Side-chain replacements in a minibinder

The target is a carboxymuconolactone decarboxylase-like domain-containing protein from Burkholderiales.

Target sequence: MNEARLPWTRIAPKSYQALAGVNASLAKSTLGPALMELVQTRVSQINGCAFCLDMHARDLRKHGESWQRINNLSTWREVGLYSERERAALNWAETMTRIADRHGDQDSAFGKLKELFSDQEIVELNWTVALINAWNRMAIGMRQPPSDKPIE

Starting binder sequence: MKFELVYEDPYVTAYIATDEEKKKFVIVVYNPEIKLGTFILSNEKTGEVQIQFFNVKSLEKALELGKLMFELFVNGEFSAEKAKKLWKGLQ

All structures and binding effects described here come from prediction rather than measurement.

Q: What do I16L and N31D, in strands 2 and 3, do to the starting binder?

A: The mutant is a better predicted binder. L16 packs against target K28, which isoleucine only grazes, and D31 forms a salt bridge with target R10 that neutral asparagine cannot. Either may help. This design becomes the parent, the best so far, on which further replacements are made.

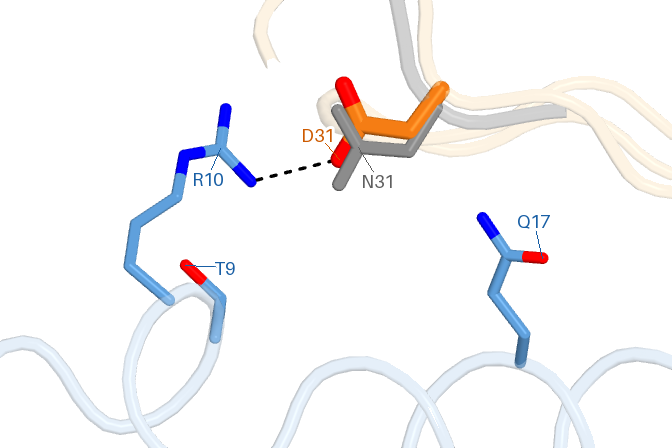
N31D with target T9, R10 and Q17; close-ups show the old side chain in gray, the new in orange and target residues in blue. Throughout, dashed lines are the polar contacts of just the one model drawn; the text goes by what most predictions agree on, which may be fewer bonds.

Q: How does the parent respond to D9E in strand 1 and Y11L in the adjoining loop?

A: A large predicted loss follows. The longer E9 touches target M55 but gives up aspartate's hydrogen bond and packing with target Y16. L11 also leaves Y16 and drops the hydrogen bond to target Q144, while binder P10 loses target F51. The loosened hold on Y16 is a plausible cause. The parent stays.

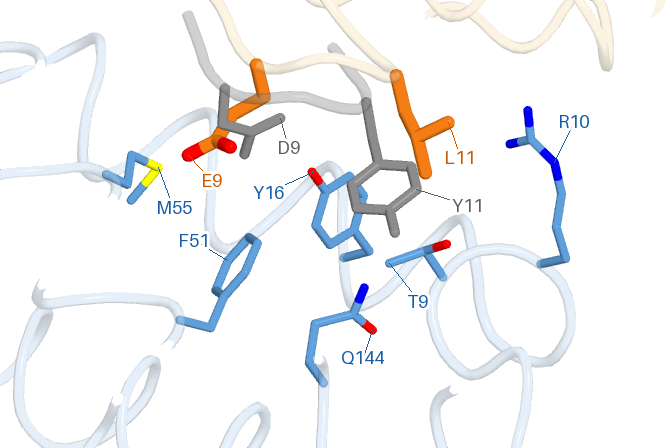
D9E and Y11L with target T9, R10, Y16, F51, M55 and Q144.

Q: What about Y7M and E8M, both in strand 1?

A: They are predicted to destabilize the complex greatly and are dropped. The broad Y7 ring covers target A20, N23 and A24, whereas slender methionine reaches only A20. Position 8 has little target contact before or after, so the missing ring is the likelier explanation.

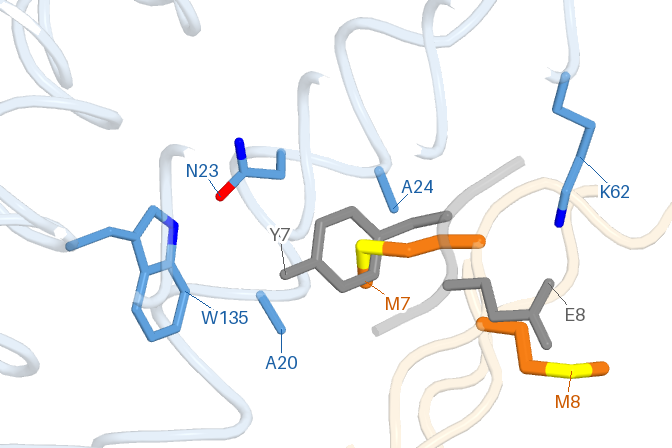
Y7M and E8M with target A20, N23, A24, K62 and W135.

Q: What happens with P10T in the loop and V29Y in strand 3?

A: This mutant is a far poorer predicted binder, and its placement is too uncertain to describe new contacts. In the parent, which is kept, P10 rests on target F51 and V29 on target Q17. Losing proline's rigidity or crowding in a tyrosine could each be responsible.

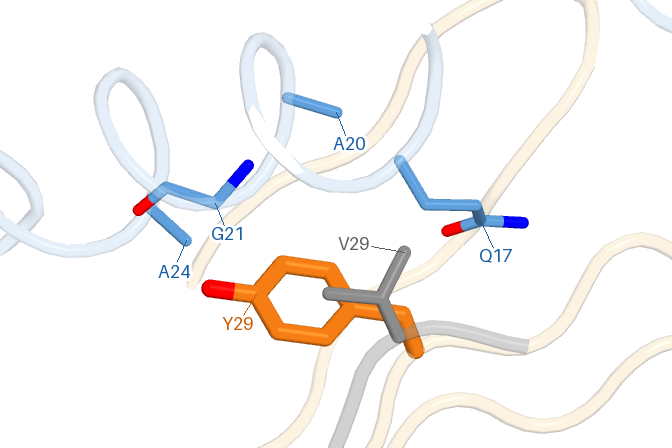
V29Y with target Q17, A20, G21 and A24.

Q: How do Y11F in the loop and G37A in strand 4 fare?

A: They are computed to be favorable, and both enter the parent. F11 keeps the ring against target T9 and Y16 without the hydrogen bond to Q144, suggesting that the hydroxyl is dispensable. A37, like glycine, hardly meets the target, though alanine generally suits a strand better. Binder F53 takes over from Q52 and F54 at target K14.

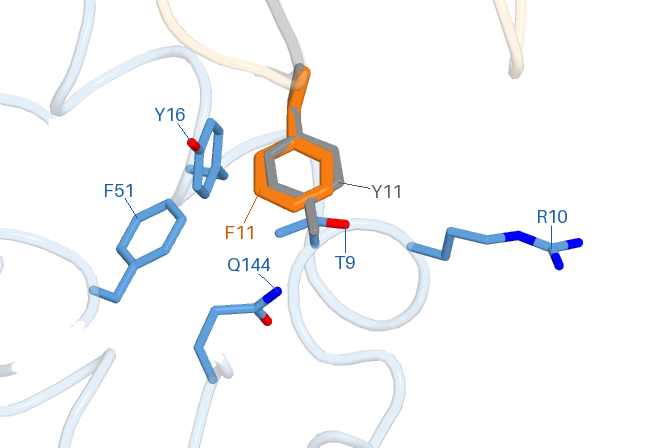
Y11F with target T9, R10, Y16, F51 and Q144.

Q: What comes of combining D9W with L36N in strand 4?

A: The pair is expected to reduce affinity sharply, so the parent stands. W9 packs on target Y16, M55 and W135 but loses the hydrogen bond to Y16. Polar N36 hydrogen-bonds to target Q17 but gives up leucine's packing there and on P13. The added bulk apparently cannot make up for these losses.

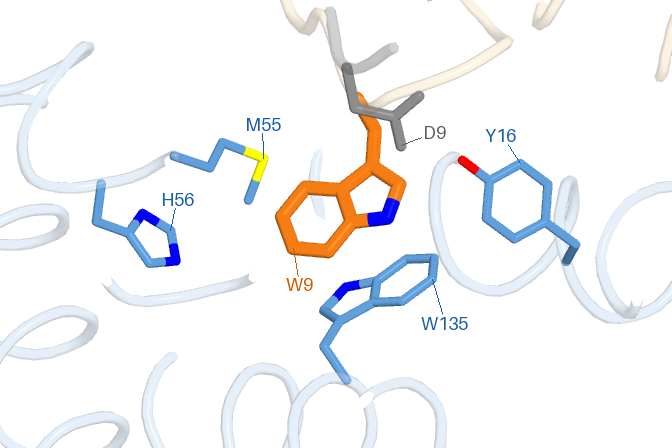
D9W with target Y16, M55, H56 and W135.

Q: What is the effect of E4Q in strand 1 with Y30R in strand 3?

A: The result is a large predicted loss, and neither is kept. Neutral Q4 forfeits the salt bridge to target K28, while position 30 stays marginal to the interface. Arginine might disturb the binder's own fold, but the contacts cannot assign the blame.

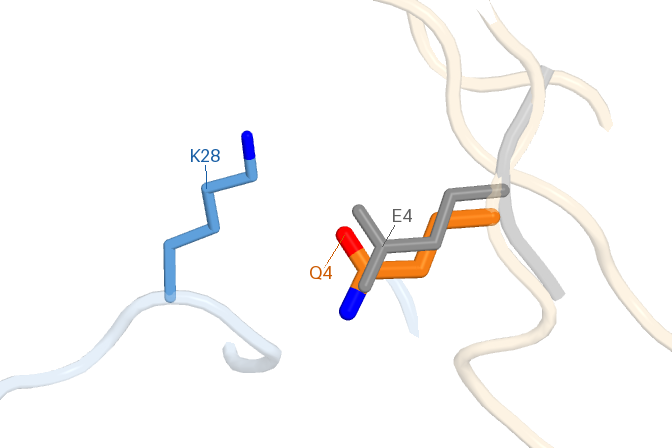
E4Q with target K28.

Q: And E4L together with F53D in strand 5?

A: Predicted binding is essentially unchanged, and the parent is retained. L4 also lacks the bridge to target K28, while D53 packs on target K14 as phenylalanine does. Unless D53 compensates, the bridge seems expendable, which points toward Y30R in the previous mutant. Binder T38 also loses some contact with target Q17 as V29 gains a backbone hydrogen bond to it.

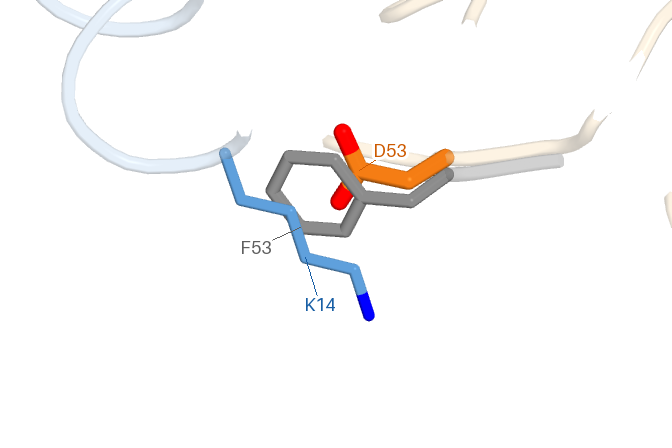
F53D with target K14.

Q: Where do V12F in strand 2 and T38S in strand 4 lead?

A: They are computed to be highly unfavorable, with no reliable bound arrangement, and are discarded. In the parent, V12 fits against target Y16 and Q17, and T38 packs and hydrogen-bonds with Q17. Phenylalanine may be too large, and serine lacks threonine's methyl group, but both explanations are tentative.

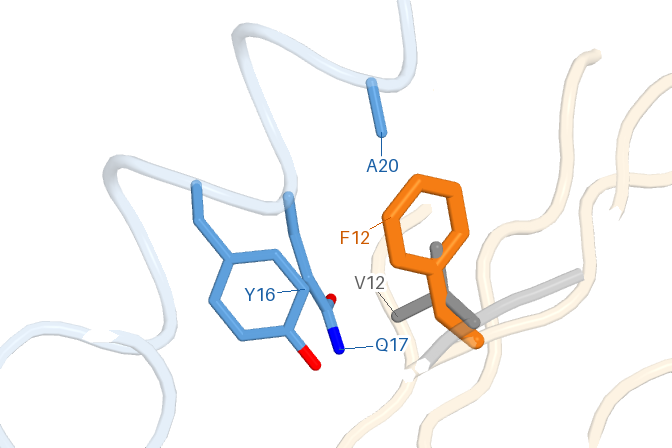
V12F with target Y16, Q17 and A20.

Q: How does the binder take A14P in strand 2 with L36E?

A: It becomes a much poorer predicted binder, so the parent remains. E36 gains a salt bridge to target K14 and hydrogen-bonds to Q17, but loses leucine's packing on P13 and Q17. Binder position 14 only brushes target A24 either way, yet proline lacks a backbone NH and may disrupt the strand.

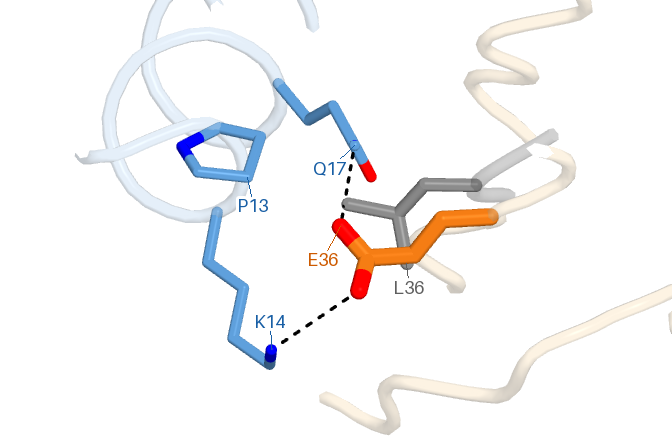
L36E with target P13, K14 and Q17.

Q: What follows from L36V and F53E?

A: These are predicted to destabilize the complex severely and are set aside. V36 keeps the backbone hydrogen bond to target Q17 but no longer packs on it or on P13. E53 still lies against target K14. Position 36 seems to need leucine's reach as well as its nonpolar character.

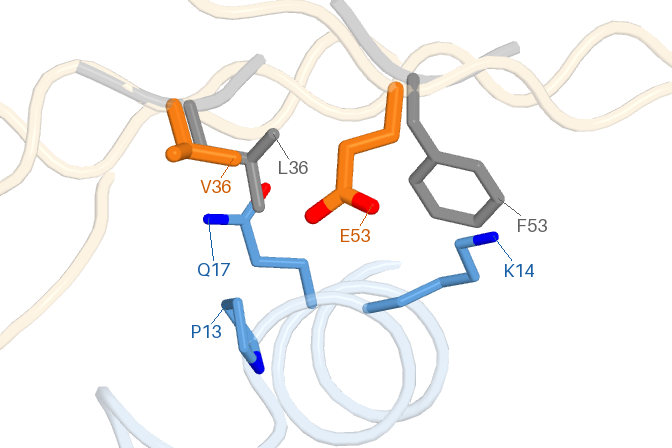
L36V and F53E with target P13, K14 and Q17.

Q: What if L16W, T38Y and F53D accompany the loop replacement I34M?

A: The set is expected to reduce affinity and is not carried forward. W16 only skims target K28, where leucine packs. Y38 reaches target A18 but loses hydrogen bonding to Q17. M34 adds target R10 to its P13 contact, and D53 stays on K14. The bulky new rings are plausible culprits.

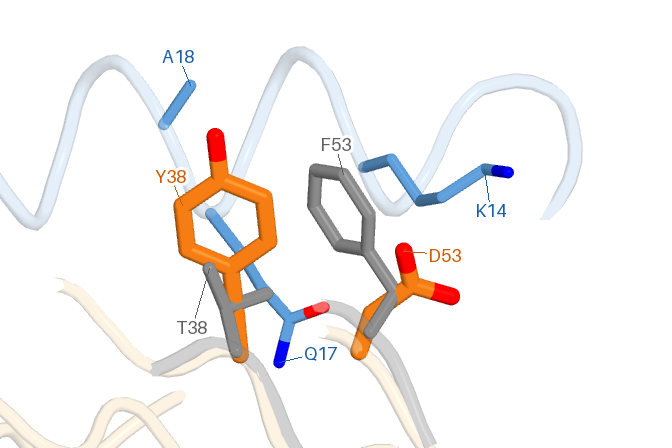
T38Y and F53D with target K14, Q17 and A18.

Q: How does Y7W do alongside I27Q in strand 3?

A: A large predicted loss leaves the parent in place. W7 retains target A20 and N23 but, like methionine, misses A24. Q27 still packs on target A24 and S25 and adds a hydrogen bond to the S25 backbone. The small, nonpolar A24 may be better covered by tyrosine and isoleucine.

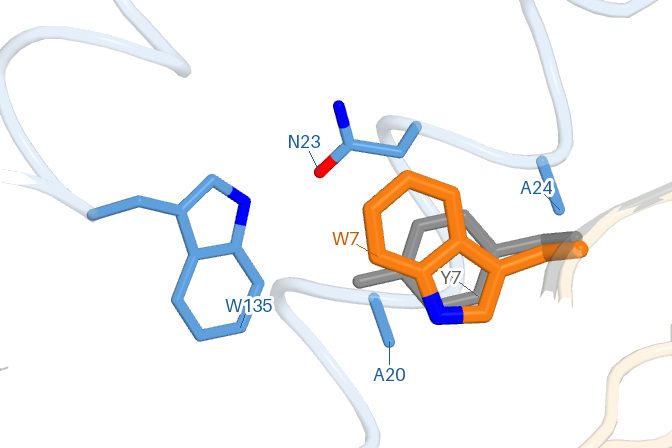
Y7W with target A20, N23, A24 and W135.

Q: What results from I51E and F53H in strand 5, V74L in the helix and S79T in a loop?

A: There is a predicted gain, and all four pass into the parent. H53 keeps a ring against target K14, E51 just grazes target A18, and positions 74 and 79 make no lasting target contact. Binder D31's bridge to target R10, which comes and goes between models, reappears. The contacts do not single out a cause.

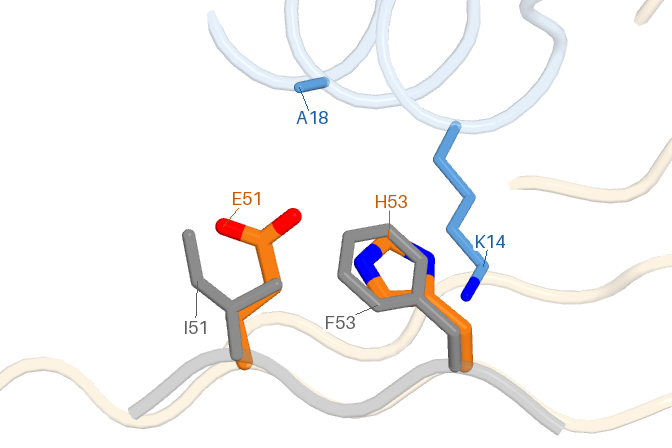
F53H and I51E with target K14 and A18.

Q: What do L16R, V29I, E33D and L36V do together?

A: They are computed to be unfavorable, and the parent is kept. R16 still packs on target K28, though with like charge, and I29 stays on target Q17. The shorter loop residue D33 slips from target R10, and binder D31's bridge goes too. V36 again loses its packing on target P13 and Q17, probably contributing.

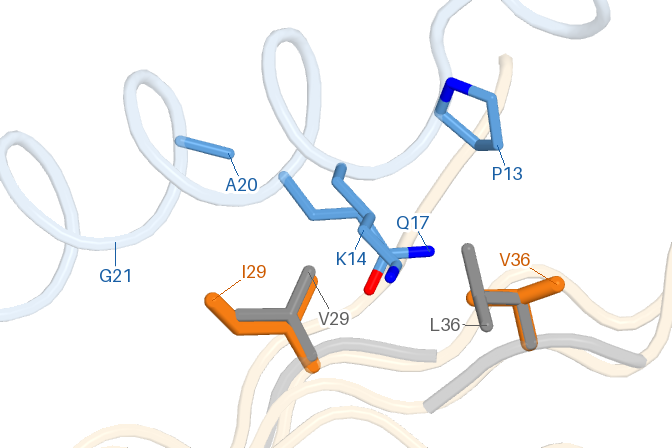
L36V and V29I with target P13, K14, Q17, A20 and G21.

Q: How do E4D, E33Q, E51Y and H53Q compare with the parent?

A: They make a poorer predicted binder and are not adopted. D4 preserves the bridge to target K28, Y51 remains peripheral, and Q53 packs on target K14 while adding a hydrogen bond to its backbone. Q33 loses its packing on target R10. That loss, or the removal of negative charge, may outweigh the new bond.

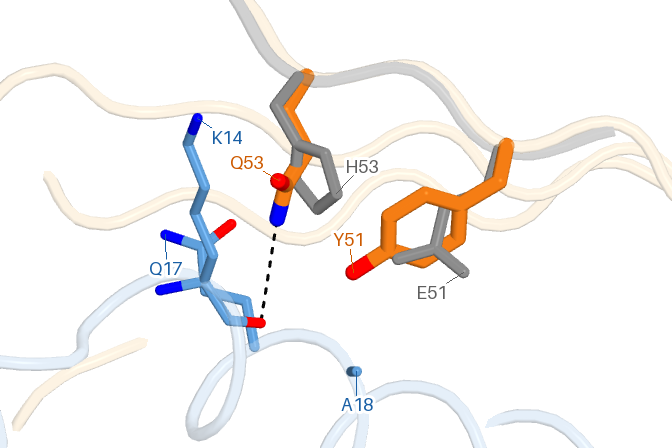
H53Q and E51Y with target K14, Q17 and A18.

The best design overall carries Y11F, I16L, N31D, G37A, I51E, F53H, V74L and S79T. It is a far better predicted binder than the start, with a confidently modelled interface.

Final binder sequence: MKFELVYEDPFVTAYLATDEEKKKFVIVVYDPEIKLATFILSNEKTGEVQEQHFNVKSLEKALELGKLMFELFLNGEFTAEKAKKLWKGLQ

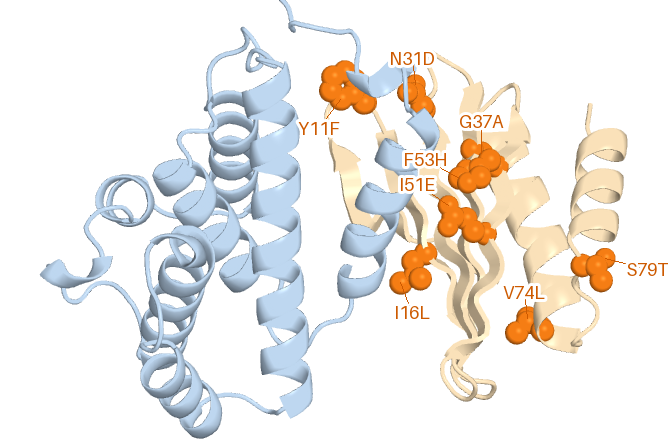
The final complex, with the target pale blue, the binder pale orange and side chains that differ from the start as orange spheres.

The predictions favor close-fitting side chains along the target's helical surface, although no replacement was tested alone. On the binder, they favor tyrosine at 7 over target A20, N23 and A24, aspartate at 9 to hydrogen-bond with target Y16, a phenyl ring at 11 against target T9 and Y16, and leucine at 36 across target P13 and Q17. Binder P10, V12, I27, V29 and T38 appear worth keeping as compact packing residues.

Near the target's basic residues, the models favor acidic D31 and E33 beside R10 and nonpolar L16 against K28, while binder positions 4 and 53 seem more tolerant. They argue against shortening L36 or making it polar, putting bulky rings at 9, 12, 29 or 38, placing proline in strand 2, and trading established packing for a new hydrogen bond or salt bridge.